User: What surface does the binder cover on its target, dynein light chain roadblock?

Advisor: At the start it lies along an exposed strand, pairing with it backbone to backbone, and covers the neighbouring loop and helix. The structures and binding outcomes here are all computer predictions, not measurements.

User: The target sequence is: MSEVEATLQRINSHKGVLGTIIVNDEGQAIRTTAEASVTAQYAELIPQLASMARSLVRDLDPQNDLQFLRIRSKMHEIMVAPDNEFTLIVIQDPTAVE

The starting minibinder, in which the replacements are made, is: MSRRRRTLLDSGYTVDEAIKKGKFLENIIKEFDKNGIRVRVAVEGNTAVVILEDKKGDKIIIEIRAEKPDFADKFSKYIDRVKRENEERRAQ

Folding the sequences together gives this model.
């Protein structure tokens, strides 16, 4: 099992995780535990959002960089961890923990 | 039968607005200000948290974590500028 696969399984085992997606720098989902329609939507939109957040961070300080982005709503929590070649997207139900 | 009174929670609003304009947080704040949405910011070290609350009390929380520890100070100044520019635009 590759290091990537092991990491994906550890994340997916957390309570309330609805899906995890790994997207390459071309916007292709190379690994996913989510449904195809969800994967396609997130793989298209979230890397662009992460790129814009990175641009904000770098506009404020060109020596800085984005490390992590989290968006939480009542229904969903989206955690985005960008890397040089990949972007990890984790989708979680924030109400699953009581 | 018009239907669209949507909070950020309903619309995925944050993602769509950021993508359309290329200015991630500024566009979100502008759109929320137009809809009477309260924007609060908490900053510490390398992290900035933006809390967007609609009139019903529903919240969207956006956390941005950067590598360097002075990010919060710079982010706070940026947000103050964006809010000021939005207020000036509304006064016109």
């Amino acid at each position: 099992m590759s290091e990537v696969e092991a990491t994906l399984q550890r994340i997916n085992s957390h309570k309330g995780v609805l899906g995890t997606i790994i997207v390459n720098d071309e916007g292709q989902a190379i690994r996913t535990t989510a449904e195809a329609s969800v994967t396609a939507q997130y793989a298209e939109l979230i890397p662009q959002l992460a790129s814009m957040a990175r641009s904000l961070v770098r506009d404020l300080d060109p020596q800085n960089d984005l490390q992590f982005l989290r968006i939480r709503s009542k229904m969903h929590e989206i955690m985005v961890a960008p890397d040089n070649e990949f972007t990890l997207i984790v989708i979680q139900d924030p109400t699953a923990v009581e | 039968m018009s239907r669209r009174r949507r909070t950020l929670l309903d619309s995925g609003y944050t993602v769509d607005e950021a993508i359309k304009k290329g200015k991630f947080l500024e566009n979100i704040i502008k759109e929320f200000d137009k809809n009477g949405i309260r924007v609060r910011v908490a900053v510490e070290g390398n992290t900035a948290v933006v809390i967007l609350e609609d009139k019903k009390g529903d919240k969207i929380i956006i956390e941005i974590r950067a590598e360097k520890p002075d990010f919060a100070d710079k982010f706070s100044k940026y947000i103050d500028r964006v809010k000021r520019e939005n207020e000036e635009r509304r006064a016109q």

With lysine 59 to tyrosine and isoleucine 61 to valine, is binding tightened or loosened?

Advisor: Seemingly neither, in the prediction. Both sit on the binder's pairing strand. Position 59 only grazes the target either way, and position 61 keeps its hydrogen bond to target Arg72, a backbone link that valine makes as readily as isoleucine. The starting design remains the parent sequence, on which variants are built until one improves on it.

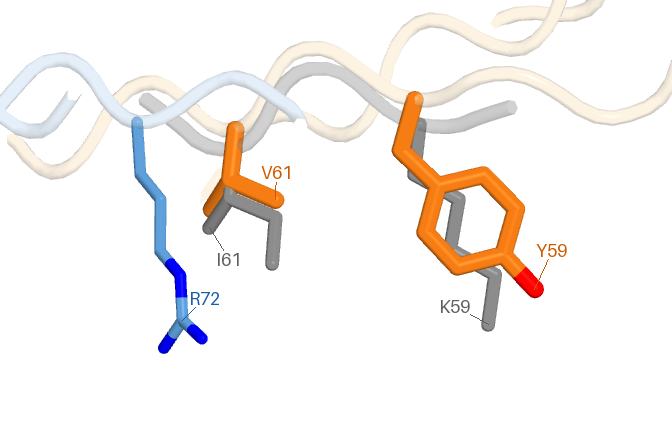
Isoleucine 61 to valine and lysine 59 to tyrosine near target Arg72, with old side chains gray, new ones orange and target residues blue. In every panel, a dashed line is a polar contact in that particular model; the text follows the consensus of the predictions, so the two can differ.

User: How would binding shift with leucine 9 to phenylalanine and isoleucine 61 to aspartate?

Advisor: It is predicted not to shift. Position 9, in the binder's first helix, gives up only a faint touch on target Ser73. Even a charged residue at 61 keeps the bond to target Arg72, suggesting that the backbone is what counts there.

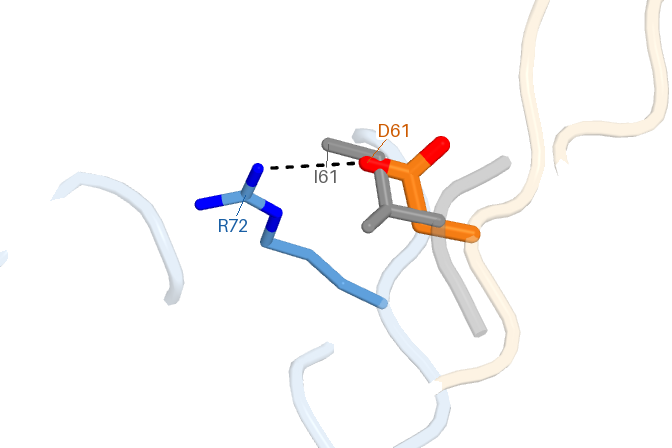
Isoleucine 61 to aspartate beside target Arg72.

User: Claim: the variant with alanine 18 to asparagine and lysine 74 to valine binds about as well as the parent sequence. True or false?

Advisor: True, as modelled. Position 18, in the first helix, loses a marginal contact with target Met52. In the second helix, Val74 still rests against target Leu60 but cannot form lysine's salt bridge to target Asp61, so that charge pair looks dispensable here.

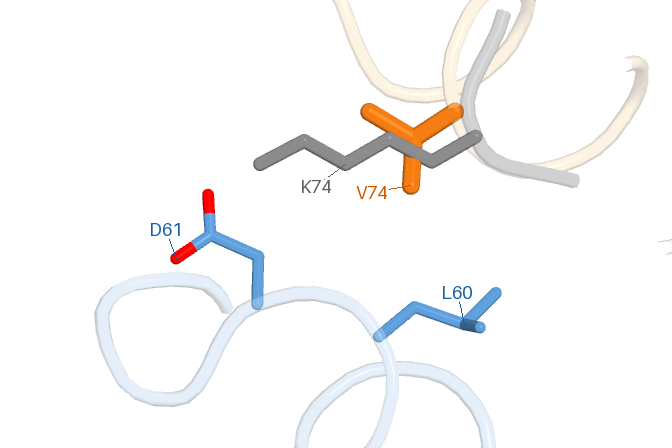
Lysine 74 to valine with target Leu60 and Asp61.

User: After aspartate 58 to asparagine and phenylalanine 75 to tryptophan, does the binder attach better?

Advisor: No, it is expected to attach about as before. Strand position 58 hardly meets the target. In the second helix, tryptophan covers target Leu56 and Leu60 as phenylalanine does, while binder Tyr78 loses Leu56. The larger ring seems to fit without adding anything.

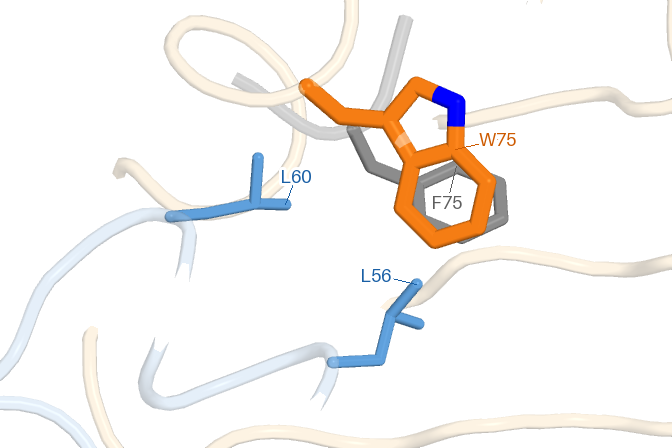
Phenylalanine 75 to tryptophan against target Leu56 and Leu60.

User: Verdict on alanine 66 to glycine with glutamate 67 to asparagine?

Advisor: Detrimental, by the prediction. Ala66, at the end of the pairing strand, sets its methyl group against target Val57; glycine loses that contact and makes the backbone more flexible. Asn67, in the following loop, keeps the backbone bonds to target Asn64 and Asp65 and removes a like-charge pairing with the latter. Glycine is thus the likelier cause, though it is not tested alone.

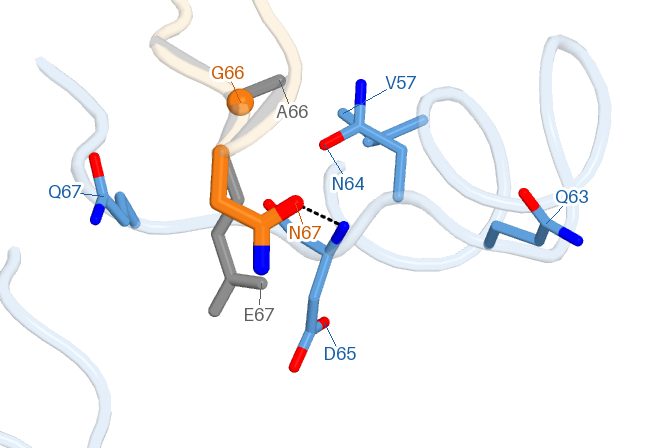
Glutamate 67 to asparagine and alanine 66 to glycine near target Val57, Asn64 and Asp65.

User: Summarise the binding consequence of glutamate 63 to leucine with alanine 66 to leucine.

Advisor: Greatly reduced predicted binding, with no reliable placement of the binder. In the parent sequence, Glu63 on the pairing strand forms a salt bridge with target Arg70, which leucine cannot do. Leucine at 66 may also be too bulky beside target Val57. Either could be responsible.

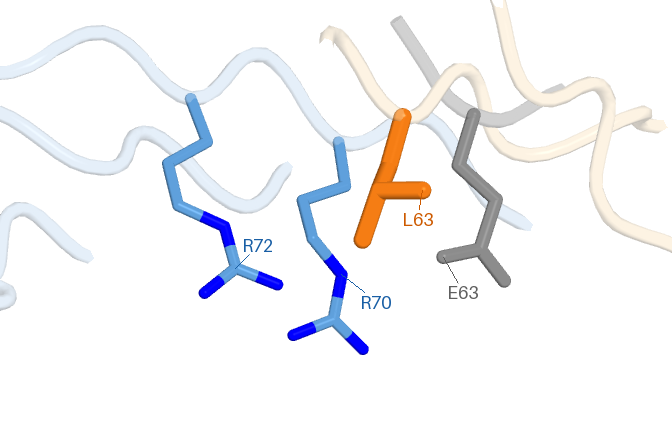
Glutamate 63 to leucine, overlaid on the parent sequence's pose, with target Arg70 and Arg72.

User: With valine 15 to isoleucine and aspartate 16 to glutamate, is binding tightened or loosened?

Advisor: Tightened, by the look of the model, and this variant becomes the parent sequence. Each replacement adds one carbon in the first helix. Position 15 trades a light touch on target Leu49 for one on Ile71, Glu16 now brushes target Leu45, and binder Asp58 settles against target Lys74. Such small changes do not clearly explain the gain.

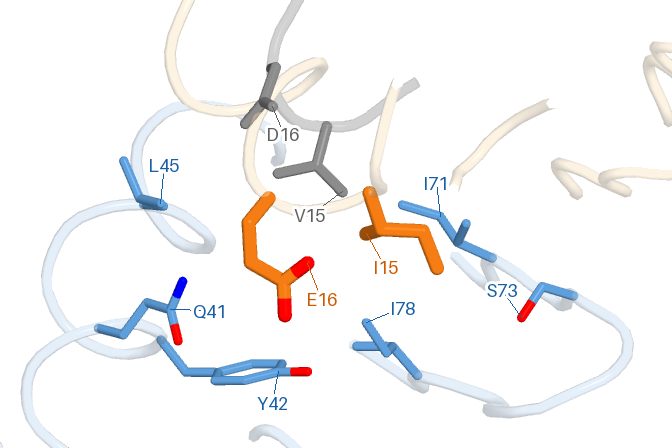
Valine 15 to isoleucine and aspartate 16 to glutamate, with the binders overlaid, near target Leu45 and Ile71.

User: How would binding shift with arginine 5 to lysine and lysine 30 to isoleucine?

Advisor: It is predicted to strengthen greatly, so both replacements join the parent sequence. Their own contacts do not say why: loop position 5 goes from grazing target Gln41 to grazing Asn84, and position 30, on the first strand, has no lasting contact either way.

The binder does change its pose, however. Its Phe24 leaves target Leu49 and Met52, its Arg6 meets target Gln67, and its Leu8 nestles against target Val4 and Ile22. The first helix now lies on the target's sheet, with binder Ile15 in a hydrophobic patch and Glu16 paired with target Arg10. This added surface plausibly accounts for the gain.

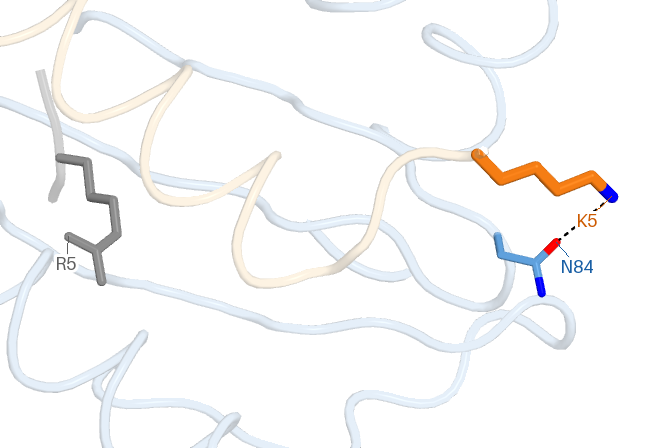
Arginine 5 to lysine, with the binders overlaid, near target Asn84.

User: Claim: the variant with glutamate 16 to threonine and lysine 68 to aspartate binds about as well as the parent sequence. True or false?

Advisor: False; it is predicted to bind far worse. Short, neutral threonine loses Glu16's salt bridge to target Arg10 and its hydrogen bond to target His14. In the binder's loop, Asp68 keeps the backbone bond to target Asn64 but loses Gln63 and brings negative charge near target Asp61. The pose moves, and binder Arg6 and Leu8 lose the contacts just described. This variant alone cannot divide the blame.

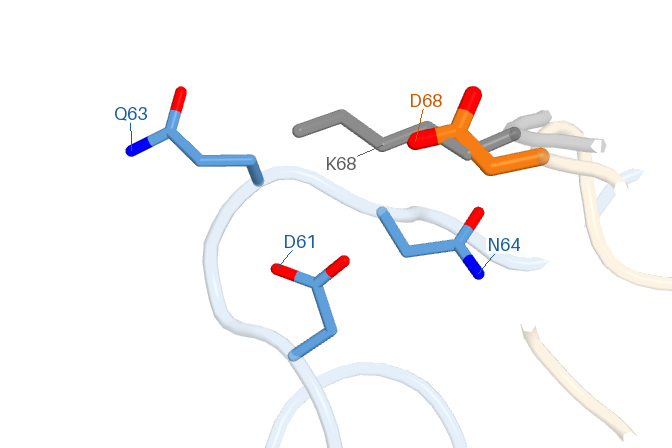
Lysine 68 to aspartate near target Asp61, Gln63 and Asn64.

User: After serine 11 to leucine and glutamate 63 to arginine, does the binder attach better?

Advisor: No, it is expected to attach much less well. Leu11, in the first helix, keeps target Ala81 and Leu88 and reaches Pro82, Asp83 and Phe86 too. But Arg63 puts a positive charge beside target Arg70 where there was a salt bridge, and binder Leu8, Gly22 and Lys23 lose backbone hydrogen bonds to the target. Repulsion is a likely cause, although leucine could also be crowding the helix.

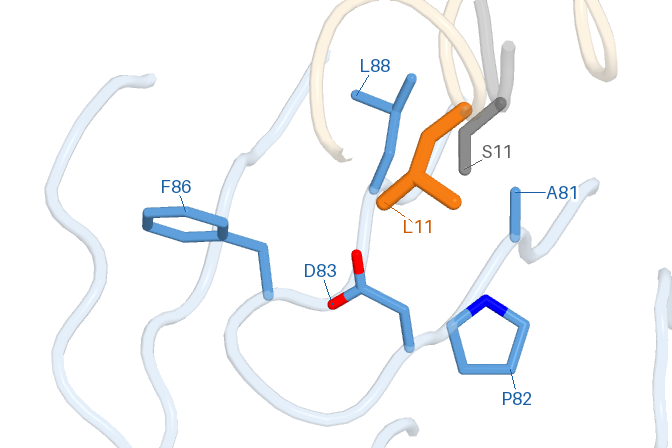
Serine 11 to leucine among target Ala81, Pro82, Asp83, Phe86 and Leu88.

User: Verdict on isoleucine 15 to valine with asparagine 46 to glutamate?

Advisor: Neutral, in the prediction. Valine lets go of target Ala81 and Leu88 but holds Phe68, Met79 and Val90, apparently enough of the hydrophobic patch. Loop position 46 loses only a glancing contact with target Gln67.

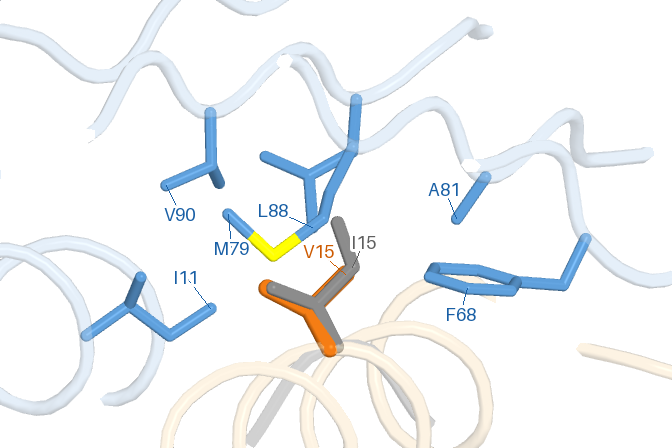
Isoleucine 15 to valine near target Phe68, Met79, Ala81, Leu88 and Val90.

User: Summarise the binding consequence of leucine 9 to tryptophan with phenylalanine 75 to tryptophan.

Advisor: Sharply reduced binding, as computed. Leu9 lies against target Glu3, whereas Trp9 sits among target Ile11, Met79 and Val90 in an altered pose that costs binder Arg6 and Leu8 their contacts. Trp75 still covers target Leu56 and Leu60 and was tolerated in an earlier parent sequence. That points to Trp9, whose large ring may compete for the patch that binder Ile15 uses.

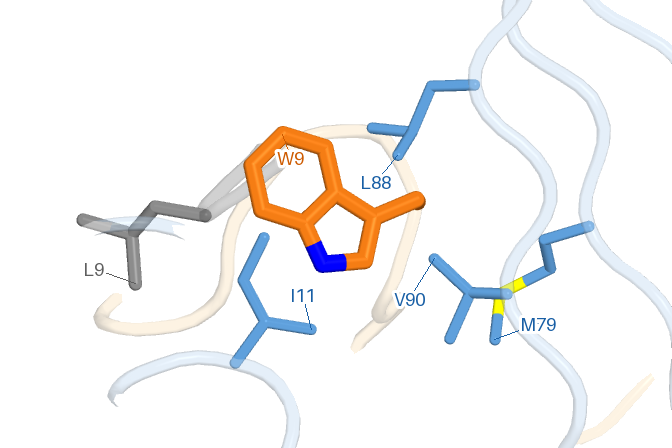
Leucine 9 to tryptophan, with the binders overlaid, near target Ile11, Met79 and Val90.

User: With isoleucine 19 to arginine and glutamate 67 to alanine, is binding tightened or loosened?

Advisor: Neither, according to the model. In the first helix, arginine's long chain lies against target His14, Met79 and Gln92 as isoleucine does, and adds hydrogen bonds to His14 and Gln92 for no evident net gain. Ala67 keeps the backbone bonds to target Asn64 and Asp65, so glutamate seems unnecessary there.

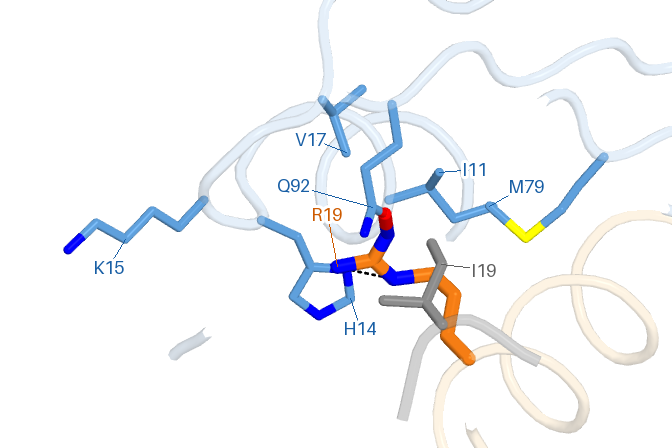
Isoleucine 19 to arginine near target His14, Met79 and Gln92.

User: How would binding shift with glutamate 16 to aspartate and lysine 68 to aspartate?

Advisor: Predicted binding would probably not shift. Asp16 is shorter, yet keeps the salt bridge to target Arg10 and the hydrogen bond to target His14. Asp68 again sits near target Asp61, this time without apparent harm. The earlier loss with Thr16 and Asp68 therefore probably comes from removing the acid at 16.

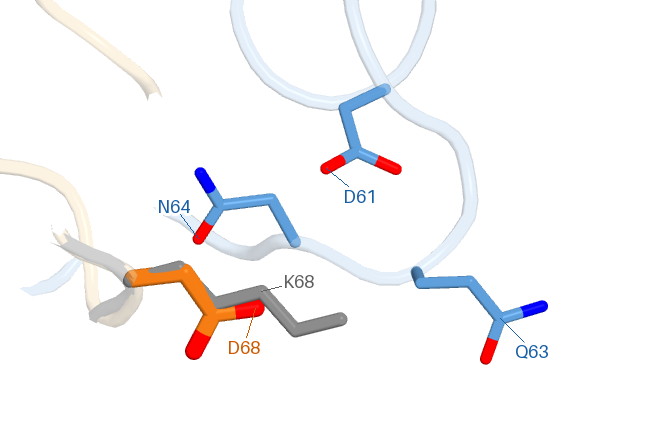
Lysine 68 to aspartate beside target Asp61, Gln63 and Asn64.

User: Claim: the variant with alanine 18 to serine and isoleucine 62 to valine binds about as well as the parent sequence. True or false?

Advisor: False; its modelled binding is much weaker. Ala18 rests on target Phe68, a contact that polar serine loses. Strand position 62 goes from skimming target Leu69 and Arg70 to lying against Ile71, as the binder moves and its Arg6 and Leu8 lose their partners. Asparagine at 18 was tolerated before the helix met Phe68, so any need for a nonpolar residue may be specific to this pose. Val62 could also contribute.

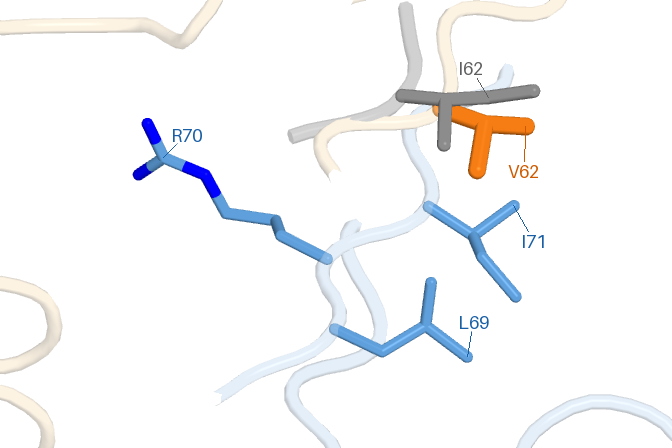
Isoleucine 62 to valine near target Leu69, Arg70 and Ile71.

User: After glutamate 63 to lysine and lysine 68 to isoleucine, does the binder attach better?

Advisor: No, predicted attachment is far poorer, and no dependable pose emerges. Lys63 would face target Arg70 with a like charge, and Ile68 would put a greasy side chain by the polar target residues Gln63 and Asn64. Since 68 has already tolerated a charge reversal, position 63 is the stronger suspect.

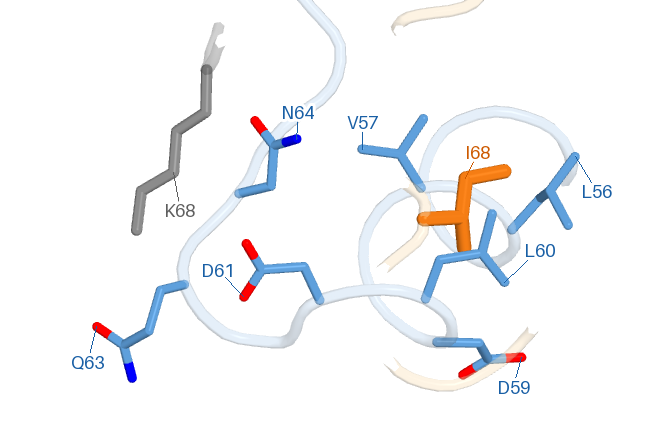
Lysine 68 to isoleucine, overlaid on the parent sequence's pose, near target Asp61, Gln63 and Asn64.

User: Verdict on threonine 7 to serine with isoleucine 15 to valine?

Advisor: Predicted to be neutral. Position 7, just before the first helix, only skims target Asp83 with either side chain. Val15 retains target Phe68, Met79, Leu88 and Val90, again suggesting that either branched hydrophobic residue serves.

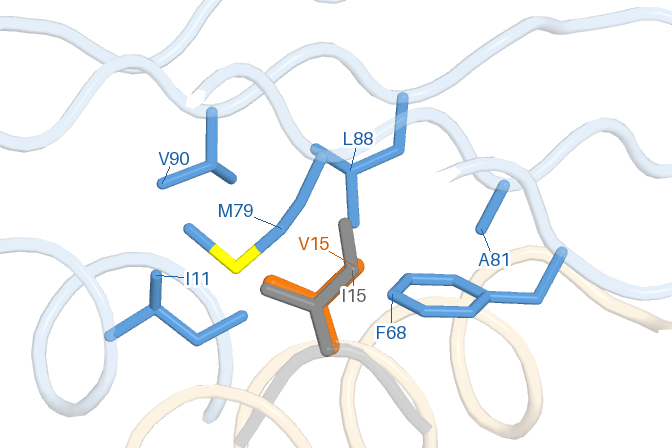
Isoleucine 15 to valine among target Phe68, Met79, Leu88 and Val90.

User: Summarise the binding consequence of glutamate 63 to tyrosine with aspartate 70 to glutamine.

Advisor: A large drop in computed binding. Tyr63 keeps the backbone pairing and lies against target Phe68 and Arg70, but forms no salt bridge, and binder Lys23 loses its bond to that arginine. Gln70, in the binder's loop, removes a like charge near target Asp61, which should if anything help. Ring packing seems a poor substitute for the acid at 63.

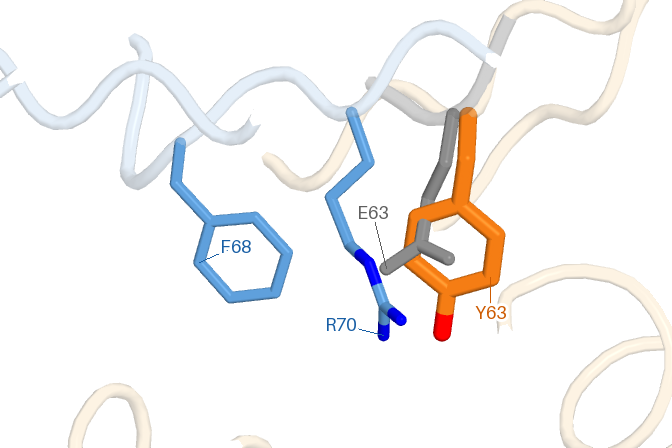
Glutamate 63 to tyrosine against target Phe68 and Arg70.

User: With lysine 74 to methionine and phenylalanine 75 to methionine, is binding tightened or loosened?

Advisor: Loosened greatly, the model suggests. Both methionines touch target Leu60, but 74 loses the salt bridge to target Asp61 and 75 loses target Leu56. The pose moves, dislodging binder Arg6 and Leu8. Valine at 74 dropped the same bridge harmlessly in the starting design, so the missing ring at 75 is the likelier cause, though unproven.

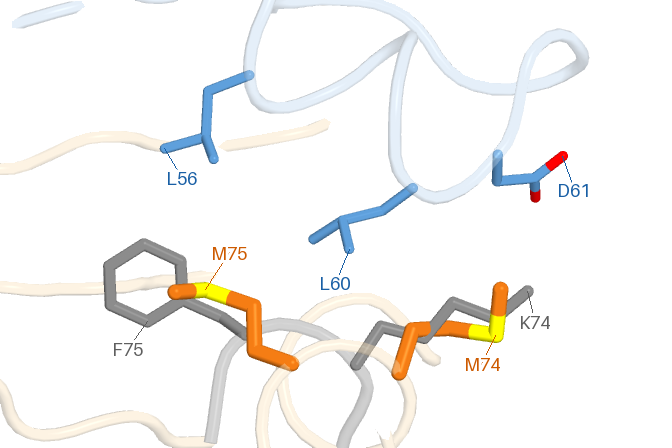
Lysine 74 to methionine and phenylalanine 75 to methionine near target Leu56, Leu60 and Asp61.

User: Which design comes out best?

Advisor: The one carrying valine 15 to isoleucine, aspartate 16 to glutamate, arginine 5 to lysine and lysine 30 to isoleucine. It is predicted to bind far better than the start, with a confidently modelled interface.

Its sequence is: MSRRKRTLLDSGYTIEEAIKKGKFLENIIIEFDKNGIRVRVAVEGNTAVVILEDKKGDKIIIEIRAEKPDFADKFSKYIDRVKRENEERRAQ

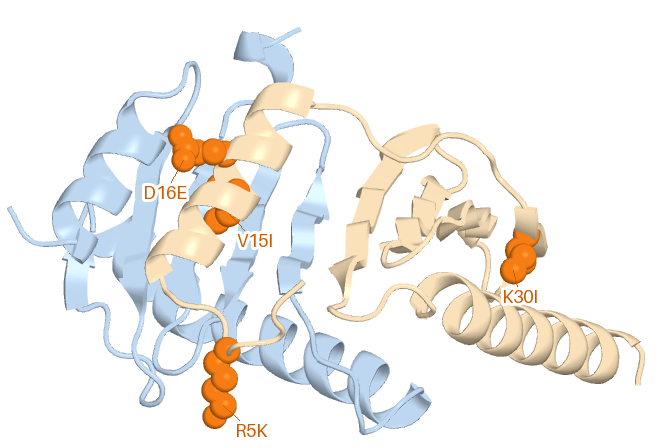
The whole final complex, with the target pale blue, the binder pale orange and side chains that differ from the start as orange spheres.

User: What does this target want from a binder?

Advisor: The predictions favor three areas of contact, though replacements come in pairs, so each position's role is inferred. The first is a strand and loop pairing with the target's backbone from Asp65 to Arg72, with glutamate at binder position 63 facing target Arg70 and alanine at 66 against target Val57. Positions 61 and 67 work mainly through their backbones and accept other side chains.

The second is a helix on the target's sheet, with binder Leu8 against target Val4 and Ile22, isoleucine or valine at 15 in the patch around target Met79, an acid at 16 for target Arg10 and His14, and alanine at 18 on target Phe68. The third is a helix presenting aromatic rings, binder Phe71, Phe75 and Tyr78, to target Leu56, Val57 and Leu60.

The predictions argue against removing the acid at 63, where every variant tried fares far worse, or at 16 once it meets target Arg10. They also disfavor tryptophan at 9, glycine or leucine at 66, and giving up the ring at 75.